# Antibody Fv variants against a bacterial cold-shock domain protein

An exposed phenylalanine, flanked by other aromatic rings and a methionine, marks the binding site on this bacterial CSD (cold-shock domain) containing protein. The patch lies on β-strands, with basic side chains and acidic loops around it.

Target sequence: MPKGTIRRLMDRGFGFIKTEQEEDLFFHRNDIEGVEFNSLNEGQEVEFERGQGRDGRPAAVKVRLAQPEGE

Starting Fv: VH: EVQLVQSGAEVKKPGSSVKVSCKASGGTSTYILTSWVRQAPGQGLEWMGAIVPDLGYLNYAQKFQGRVTITADESTSTAYMELSSLRSEDTAVYYCARIVLGKRGTDYWGQGTLVTVSS VL: NFMLTQPHSVSESPGKTVTISCTRSSGNIRRKSVQWYQQRPGSAPTTVIYENNQRPSGVPDRFSGSIDSSSNSASLTISGLKTEDEADYYCQSSDNSSDDIVFGGGTKLTVL

Predicted starting complex, target first:
Amino acid sequence: MPKGTIRRLMDRGFGFIKTEQEEDLFFHRNDIEGVEFNSLNEGQEVEFERGQGRDGRPAAVKVRLAQPEGE
Amino acid sequence: EVQLVQSGAEVKKPGSSVKVSCKASGGTSTYILTSWVRQAPGQGLEWMGAIVPDLGYLNYAQKFQGRVTITADESTSTAYMELSSLRSEDTAVYYCARIVLGKRGTDYWGQGTLVTVSS
Amino acid sequence: NFMLTQPHSVSESPGKTVTISCTRSSGNIRRKSVQWYQQRPGSAPTTVIYENNQRPSGVPDRFSGSIDSSSNSASLTISGLKTEDEADYYCQSSDNSSDDIVFGGGTKLTVL
């Protein structure tokens, strides 16, 4: 699973994930699984899939907190 | 290596308006947040508001709601801040600061624009 | 909104270490990252720490940042103080719900 770190959270319900690529990956709150957007912190590790937003730009989908080893 | 160049110093009368520009050079980027911050003589930094044009994001500090208008022209990479109904306590250096939300890195600050409001 | 409280001034001798505190009045300091700015007289602020503990290119490694969740505070530590470090220092973070940007009141560092 692709992994990244949350760099930015914006109150309007979107954020940016730092990945191994130079460009961060945008995500919308509607594409989060298993947690609430308001419970996330900048600096948290997440797993995700690459997809597209409504405007066709690259985005993270199925965003969830990274599981510790053994889950 | 983005440089932000702001418009020159202005002297204004009470009750008038001022519009400060902030032009970026270098690079094409999306998800650019531009903040406006002012500093009165001998005082600290005071946030006024921010814009992210390609997300339709606009946020004004409550203190300036109704007097400040922040806009951007993406074709020229320029942001603007207009402050109306000027008073003597609006005398300050006005800074723009810019960060690319979708990239690693820190923000960059313009050189500042002194606005003096004198009667 | 919340407040970020800094000491008004700190001083220390060249070669020593100083720590500047930044205490958040409400909301968890870990949710939104903390930045630190240096401002010399007559100049625009420049970033010395971003994303809690990251240094921009060109900032010496004697500048460091940290977060303490138990006291809900951030710290800027400058070791090996030099006279050129004499400046005003501001911490900055965002409101946890409105995205409003908030600066601390600033700390004047004197190197004697």
């Amino acid at each position: 699973m692709p992994k990244g770190t949350i760099r930015r959270l914006m109150d309007r319900g979107f954020g940016f994930i730092k990945t191994e690529q130079e460009e961060d990956l945008f995500f919308h709150r509607n594409d989060i699984e298993g947690v609430e957007f308001n419970s996330l912190n900048e600096g948290q590790e997440v797993e995700f899939e690459r997809g597209q937003g409504r405007d066709g730009r690259p985005a993270a989908v199925k965003v969830r907190l990274a599981q510790p080893e053994g889950e | 290596e983005v440089q932000l160049v702001q418009s020159g110093a202005e002297v204004k009368k009470p009750g008038s308006s001022v519009k400060v520009s902030c032009k970026a050079s270098g690079g094409t980027s999306t998800y650019i947040l531009t903040s406006w911050v002012r500093q009165a003589p001998g005082q600290g930094l005071e946030w006024m508001g921010a814009i992210v044009p390609d997300l339709g994001y606009l946020n004004y500090a409550q203190k300036f709601q109704g007097r400040v208008t922040i806009t951007a022209d993406e074709s020229t990479s320029t942001a603007y801040m207009e402050l109306s109904s000027l008073r003597s306590e609006d005398t300050a250096v006005y800074y723009c600061a810019r960060i690319v939300l979708g990239k690693r890195g820190t923000d960059y600050w313009g050189q500042g624009t002194l606005v003096t409001v004198s009667s | 909104n919340f407040m970020l409280t800094q000491p008004h001034s700190v001083s220390e001798s060249p070669g020593k270490t100083v720590t500047i505190s930044c205490t958040r009045s409400s909301g968890n300091i870990r949710r939104k990252s903390v930045q630190w700015y240096q401002q010399r007289p007559g100049s625009a602020p420049t970033t010395v720490i971003y994303e809690n503990n990251q240094r921009p290119s060109g900032v010496p490694d004697r500048f460091s940042g940290s977060i303490d969740s138990s006291s809900n505070s951030a710290s800027l530590t400058i070791s090996g103080l030099k006279t050129e470090d004499e400046a005003d220092y501001y911490c900055q973070s965002s409101d946890n719900s409105s995205d409003d940007i908030v600066f601390g009141g600033g700390t004047k560092l004197t190197v004697l």

All structures and outcomes here are computed predictions, with no affinity measurement behind them. Numbering is sequential along each chain and follows no antibody scheme. Binder residues are marked heavy-chain or light-chain, and all others belong to the target.

## Heavy-chain L33Y with light-chain R31Y and S98E

With heavy-chain L33Y and light-chain R31Y and S98E, the modelled interface improves over the start, and this variant becomes the current lead. Light-chain Tyr31 in CDR-L1 keeps the arginine's contact with Asn41 but gives up its hydrogen bonds to the target backbone. Heavy-chain position 33 only grazes Met10 either way, and light-chain Glu98 brings a like charge near Asp11. These contacts do not explain the gain. New salt bridges elsewhere may contribute, from heavy-chain Arg104 to Asp24 and from light-chain Lys32 to Glu42.

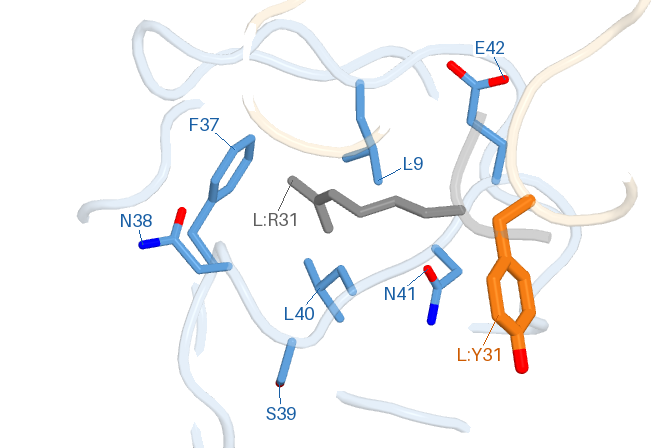
Light-chain R31Y near Asn38, Leu40, Asn41 and Glu42, with the old side chain gray, the new one orange and target residues blue. Only one of the repeated predictions is pictured each time, with dashes for its possible hydrogen bonds; some don't hold up in repeat predictions, and the text doesn't count them.

## Heavy-chain Y31V with light-chain R30Y

Heavy-chain Y31V with light-chain R30Y sends computed binding sharply down, and the Fv cannot be placed reliably. Heavy-chain Tyr31 in CDR-H1 rests on Phe16 and Phe26 in the lead, whereas light-chain Arg30 hardly reaches Glu42. Lost aromatic packing is therefore the likelier cause.

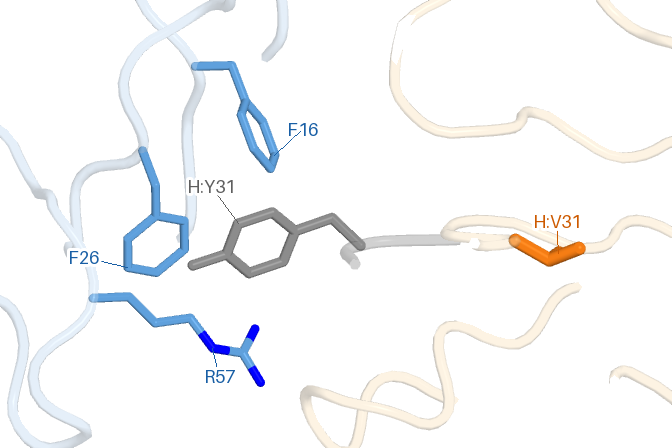
Heavy-chain Y31V, overlaid on the earlier pose, with Phe16, Phe26 and Arg57.

## Heavy-chain R104Y with light-chain K32R

When heavy-chain R104Y accompanies light-chain K32R, the modelled interface deteriorates greatly. Heavy-chain Arg104 in CDR-H3 pairs with Asp24 and hydrogen-bonds to the backbone of Thr19 and Gln21, while tyrosine merely brushes Arg7. Light-chain Arg32 retains the Glu42 salt bridge but loses a hydrogen bond to the Leu9 backbone, so both mutations may contribute.

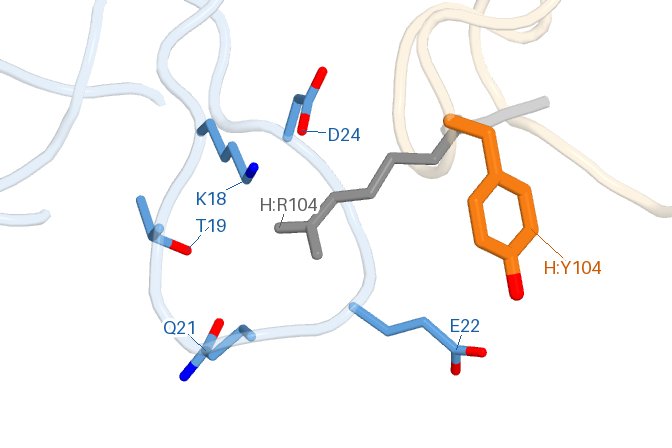
Heavy-chain R104Y with Lys18, Thr19, Gln21, Glu22 and Asp24.

## Heavy-chain L101K and R104T

Combining heavy-chain L101K and R104T lowers computed binding steeply and leaves no dependable pose. The lead's leucine lies against Arg8, Met10 and Phe16, where lysine would put a positive charge beside an arginine and nonpolar groups. Threonine is probably too short to reach Asp24.

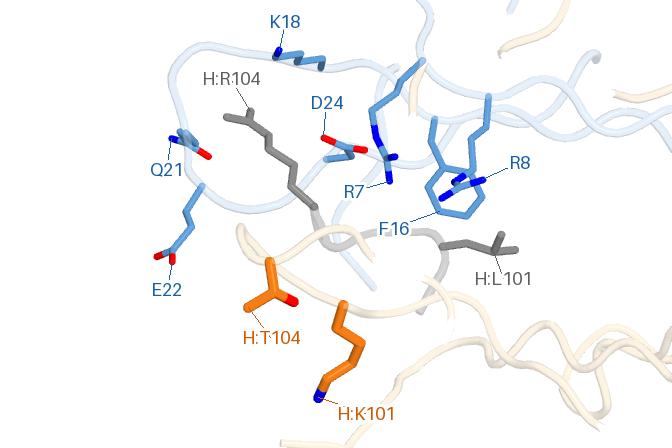
Heavy-chain L101K and R104T, overlaid on the earlier pose, with Arg8, Phe16, Lys18 and Asp24.

## Heavy-chain R104S

With heavy-chain R104S alone, computed binding goes down. Serine hydrogen-bonds to Arg7 but surrenders the Asp24 salt bridge and the bonds to Thr19 and Gln21. This isolated mutation suggests that the acidic loop favors arginine's reach, charge and ability to donate several hydrogen bonds.

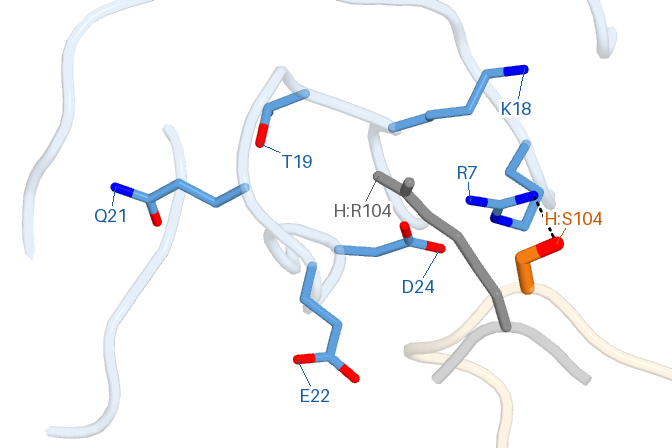
Heavy-chain R104S with Arg7, Thr19, Gln21 and Asp24.

## Heavy-chain L101Y with light-chain E98D

The variant carrying heavy-chain L101Y and light-chain E98D has a much poorer modelled interface. Tyrosine still meets Arg8 and Phe16 but lacks leucine's Met10 contact and main-chain bond to Arg7. Light-chain Asp98 scarcely meets Asp11, so a rigid ring fitting poorly in CDR-H3 is the more plausible cause.

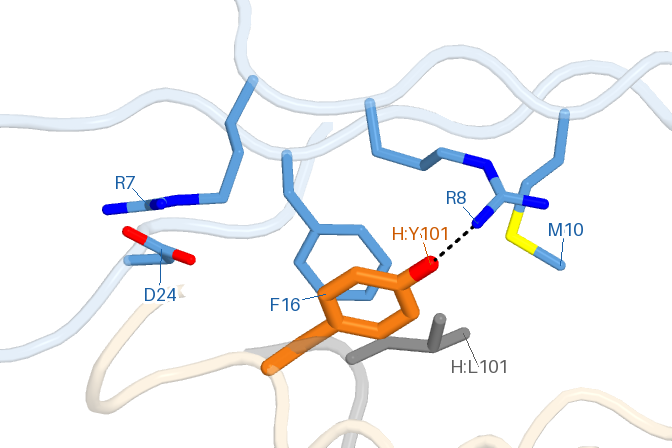
Heavy-chain L101Y with Arg7, Arg8, Met10 and Phe16.

## Heavy-chain L58T with light-chain D99E

Heavy-chain L58T plus light-chain D99E leaves computed binding essentially unchanged, and neither is kept. Heavy-chain position 58 in CDR-H2 loses a main-chain bond to Arg12. In CDR-L3, glutamate loses aspartate's packing against Met10 and Asp11 and its bond to the Asp11 backbone. New contacts from heavy-chain Tyr33 to Met10 and heavy-chain Tyr57 to Phe14 may compensate.

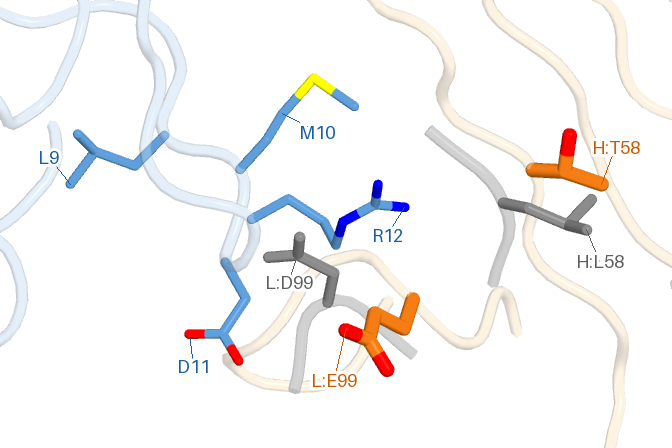
Light-chain D99E and heavy-chain L58T with Met10, Asp11 and Arg12.

## Heavy-chain N59L and L101Q with light-chain E98M

Under heavy-chain N59L and L101Q and light-chain E98M, the modelled interface deteriorates severely, and the Fv docks differently. Heavy-chain Gln101 holds no stable contact, heavy-chain position 59 drifts from the edge of Arg12 to that of Arg57, and light-chain Met98 settles on Phe14 and Phe26. Removing one hydrophobic group while adding others may encourage the shift.

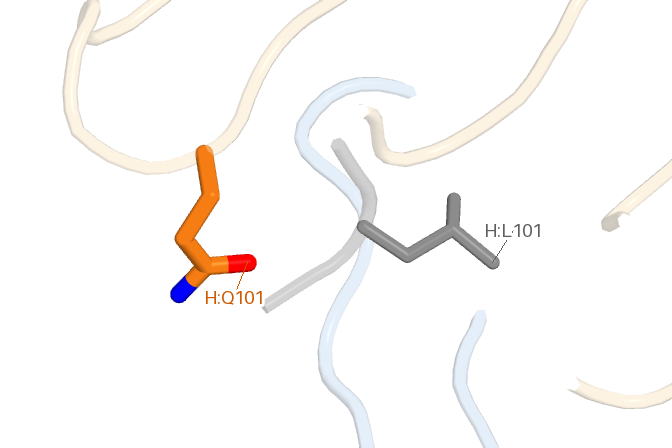
Heavy-chain L101Q, with the old binder overlaid on the new pose and no target residue near enough to draw.

## Heavy-chain L101M with light-chain E98S

Heavy-chain L101M with light-chain E98S raises computed binding, and both pass into the current lead. Methionine preserves leucine's contacts with Arg8, Met10 and Phe16 and also reaches Phe14, as suits a longer, flexible nonpolar chain. Restoring light-chain Ser98 removes a negative charge beside Asp11. Either mutation could account for the gain.

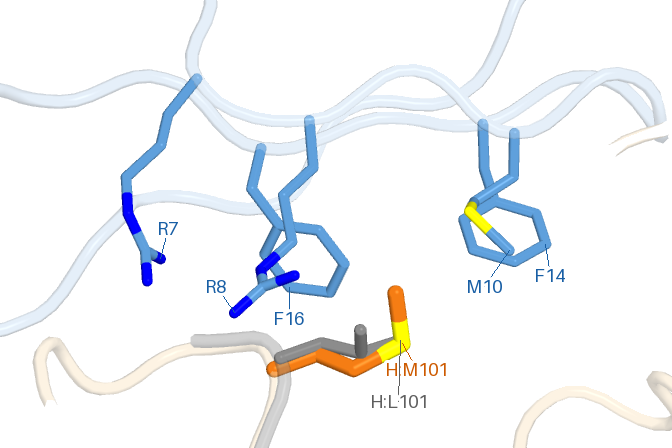
Heavy-chain L101M with Arg8, Met10, Phe14 and Phe16.

## Heavy-chain G102N

On introducing heavy-chain G102N, the modelled interface improves, and the variant becomes the current lead. Glycine at this CDR-H3 position offers only a main-chain hydrogen bond to Asp24. Asparagine keeps it, lies against Phe16 and Asp24, and hydrogen-bonds to Glu23. A small amide appears well suited to the border between the aromatic patch and the acidic loop.

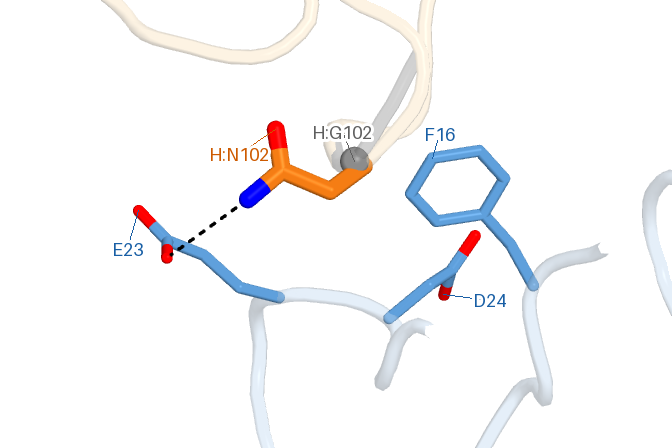
Heavy-chain G102N with Phe16, Glu23 and Asp24.

## Heavy-chain T30S

After heavy-chain T30S, computed binding holds level, so threonine stays. Serine in CDR-H1 hydrogen-bonds to Arg57, which threonine only skims. Such a peripheral bond may be worth little because water competes for it.

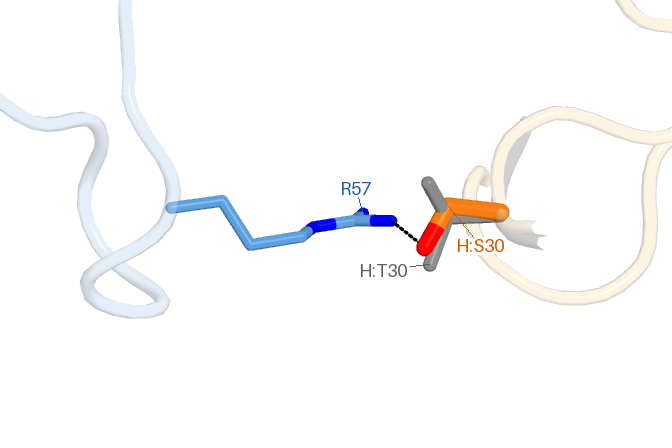
Heavy-chain T30S with Arg57.

## Heavy-chain Y57I and M101T with light-chain E51W

Heavy-chain Y57I and M101T, together with light-chain E51W, bring computed binding far down, with no trustworthy pose. In the lead, heavy-chain Tyr57 and Met101 both cover Met10 and Phe14, and light-chain Glu51 in CDR-L2 forms a salt bridge with Arg7. Shorter, branched side chains and the lost charge could each be responsible.

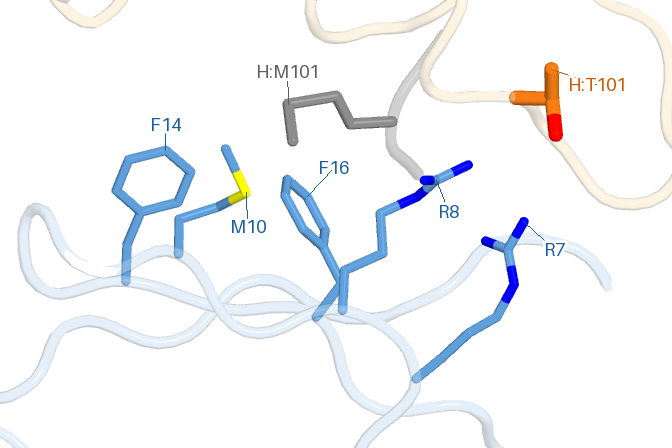
Heavy-chain M101T, overlaid on the earlier pose, with Arg8, Met10, Phe14 and Phe16.

## Heavy-chain Y57V

Heavy-chain Y57V by itself makes the modelled interface deteriorate drastically, leaving the placement of the Fv uncertain. This CDR-H2 tyrosine spans Met10, Arg12 and Phe14 in the lead. Valine is nonpolar but presumably too small to cover that surface.

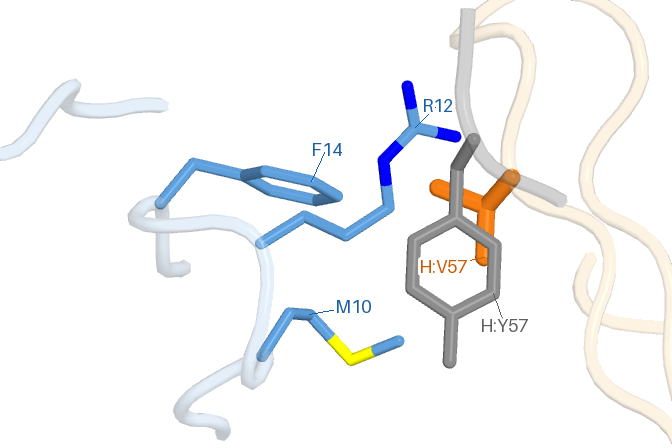
Heavy-chain Y57V with Met10, Arg12 and Phe14.

## Heavy-chain M101G with light-chain S98R

For heavy-chain M101G with light-chain S98R, computed binding falls a long way, and no convincing complex emerges. Glycine removes the side chain that sits among Arg8, Met10, Phe14 and Phe16. That probably matters more than replacing light-chain Ser98, which has only a glancing contact with Asp11.

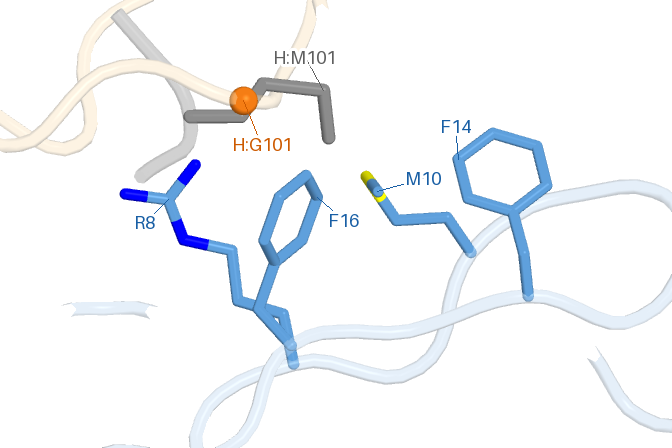
Heavy-chain M101G with Arg8, Met10, Phe14 and Phe16.

## Heavy-chain L55I and M101Q

With heavy-chain L55I and M101Q, the modelled interface deteriorates markedly. Isoleucine maintains the CDR-H2 contacts with Phe14 and Phe26. Glutamine keeps Phe16 but leaves Arg8, Met10 and Phe14, and takes over the main-chain bond to Asp24 from heavy-chain Asn102. CDR-H3 thus seems to slip toward the acidic loop, perhaps because a polar amide suits methionine's site poorly.

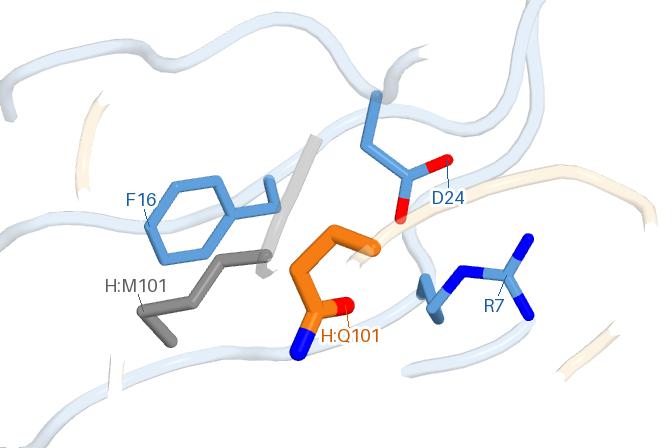
Heavy-chain M101Q with Arg7, Phe16 and Asp24, the old binder overlaid on the new pose.

## Heavy-chain Y31R and V100I with light-chain D99E

Heavy-chain Y31R and V100I with light-chain D99E drive computed binding strongly down, and the pose is unresolved. In the lead, heavy-chain Tyr31 contacts Phe16, Phe26 and Arg57, so arginine would trade ring packing for possible charge repulsion. This is the likeliest cause, since heavy-chain Val100 only grazes Arg8 and light-chain D99E is tolerated in an earlier variant.

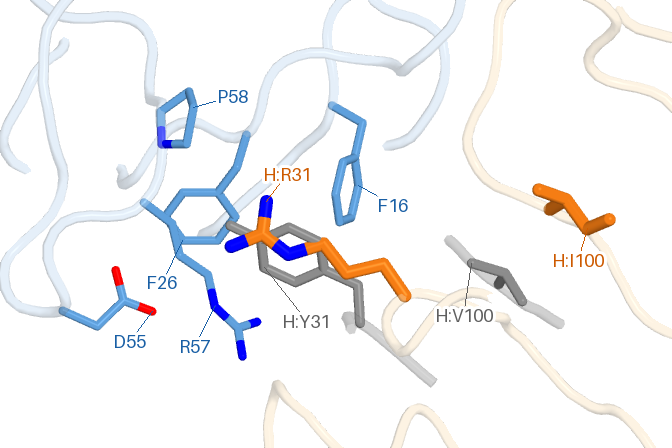
Heavy-chain Y31R and V100I with Phe16, Phe26 and Arg57.

## The resulting design and the target's preferences

The best design carries heavy-chain L33Y, L101M and G102N and light-chain R31Y. Its interface is modelled with confidence, and its computed binding is far above that of the start.

Final Fv: VH: EVQLVQSGAEVKKPGSSVKVSCKASGGTSTYIYTSWVRQAPGQGLEWMGAIVPDLGYLNYAQKFQGRVTITADESTSTAYMELSSLRSEDTAVYYCARIVMNKRGTDYWGQGTLVTVSS VL: NFMLTQPHSVSESPGKTVTISCTRSSGNIRYKSVQWYQQRPGSAPTTVIYENNQRPSGVPDRFSGSIDSSSNSASLTISGLKTEDEADYYCQSSDNSSDDIVFGGGTKLTVL

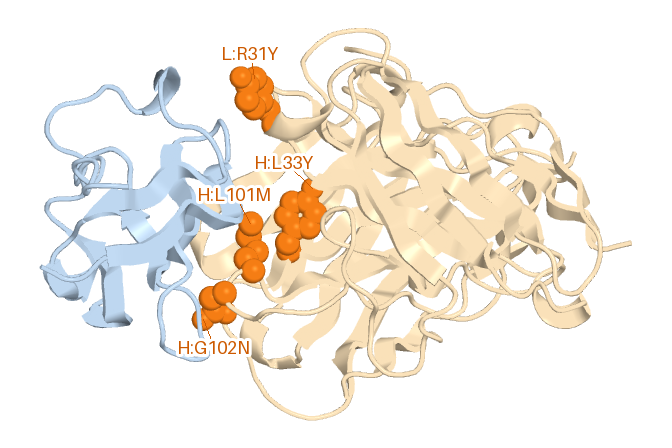
The final complex, with the target pale blue, the binder pale orange and side chains that differ from the start as orange spheres.

The predictions favor broad hydrophobic cover of Met10, Phe14, Phe16 and Phe26, supplied by heavy-chain Tyr31, Leu55 and Tyr57 and by methionine or leucine at heavy-chain position 101. At the acidic loop, they favor heavy-chain Asn102 and the long, positive heavy-chain Arg104. Around the rim, heavy-chain Asp54 and light-chain Glu51 supply acidic partners for Arg57 and Arg7, though neither is tested alone.

Single mutations argue against shrinking heavy-chain Tyr57 or Arg104. Combined mutations argue, less directly, against removing the ring of heavy-chain Tyr31 and against charged, polar, aromatic or very small residues at heavy-chain position 101. Conservative changes at the periphery, such as heavy-chain T30S, make little predicted difference.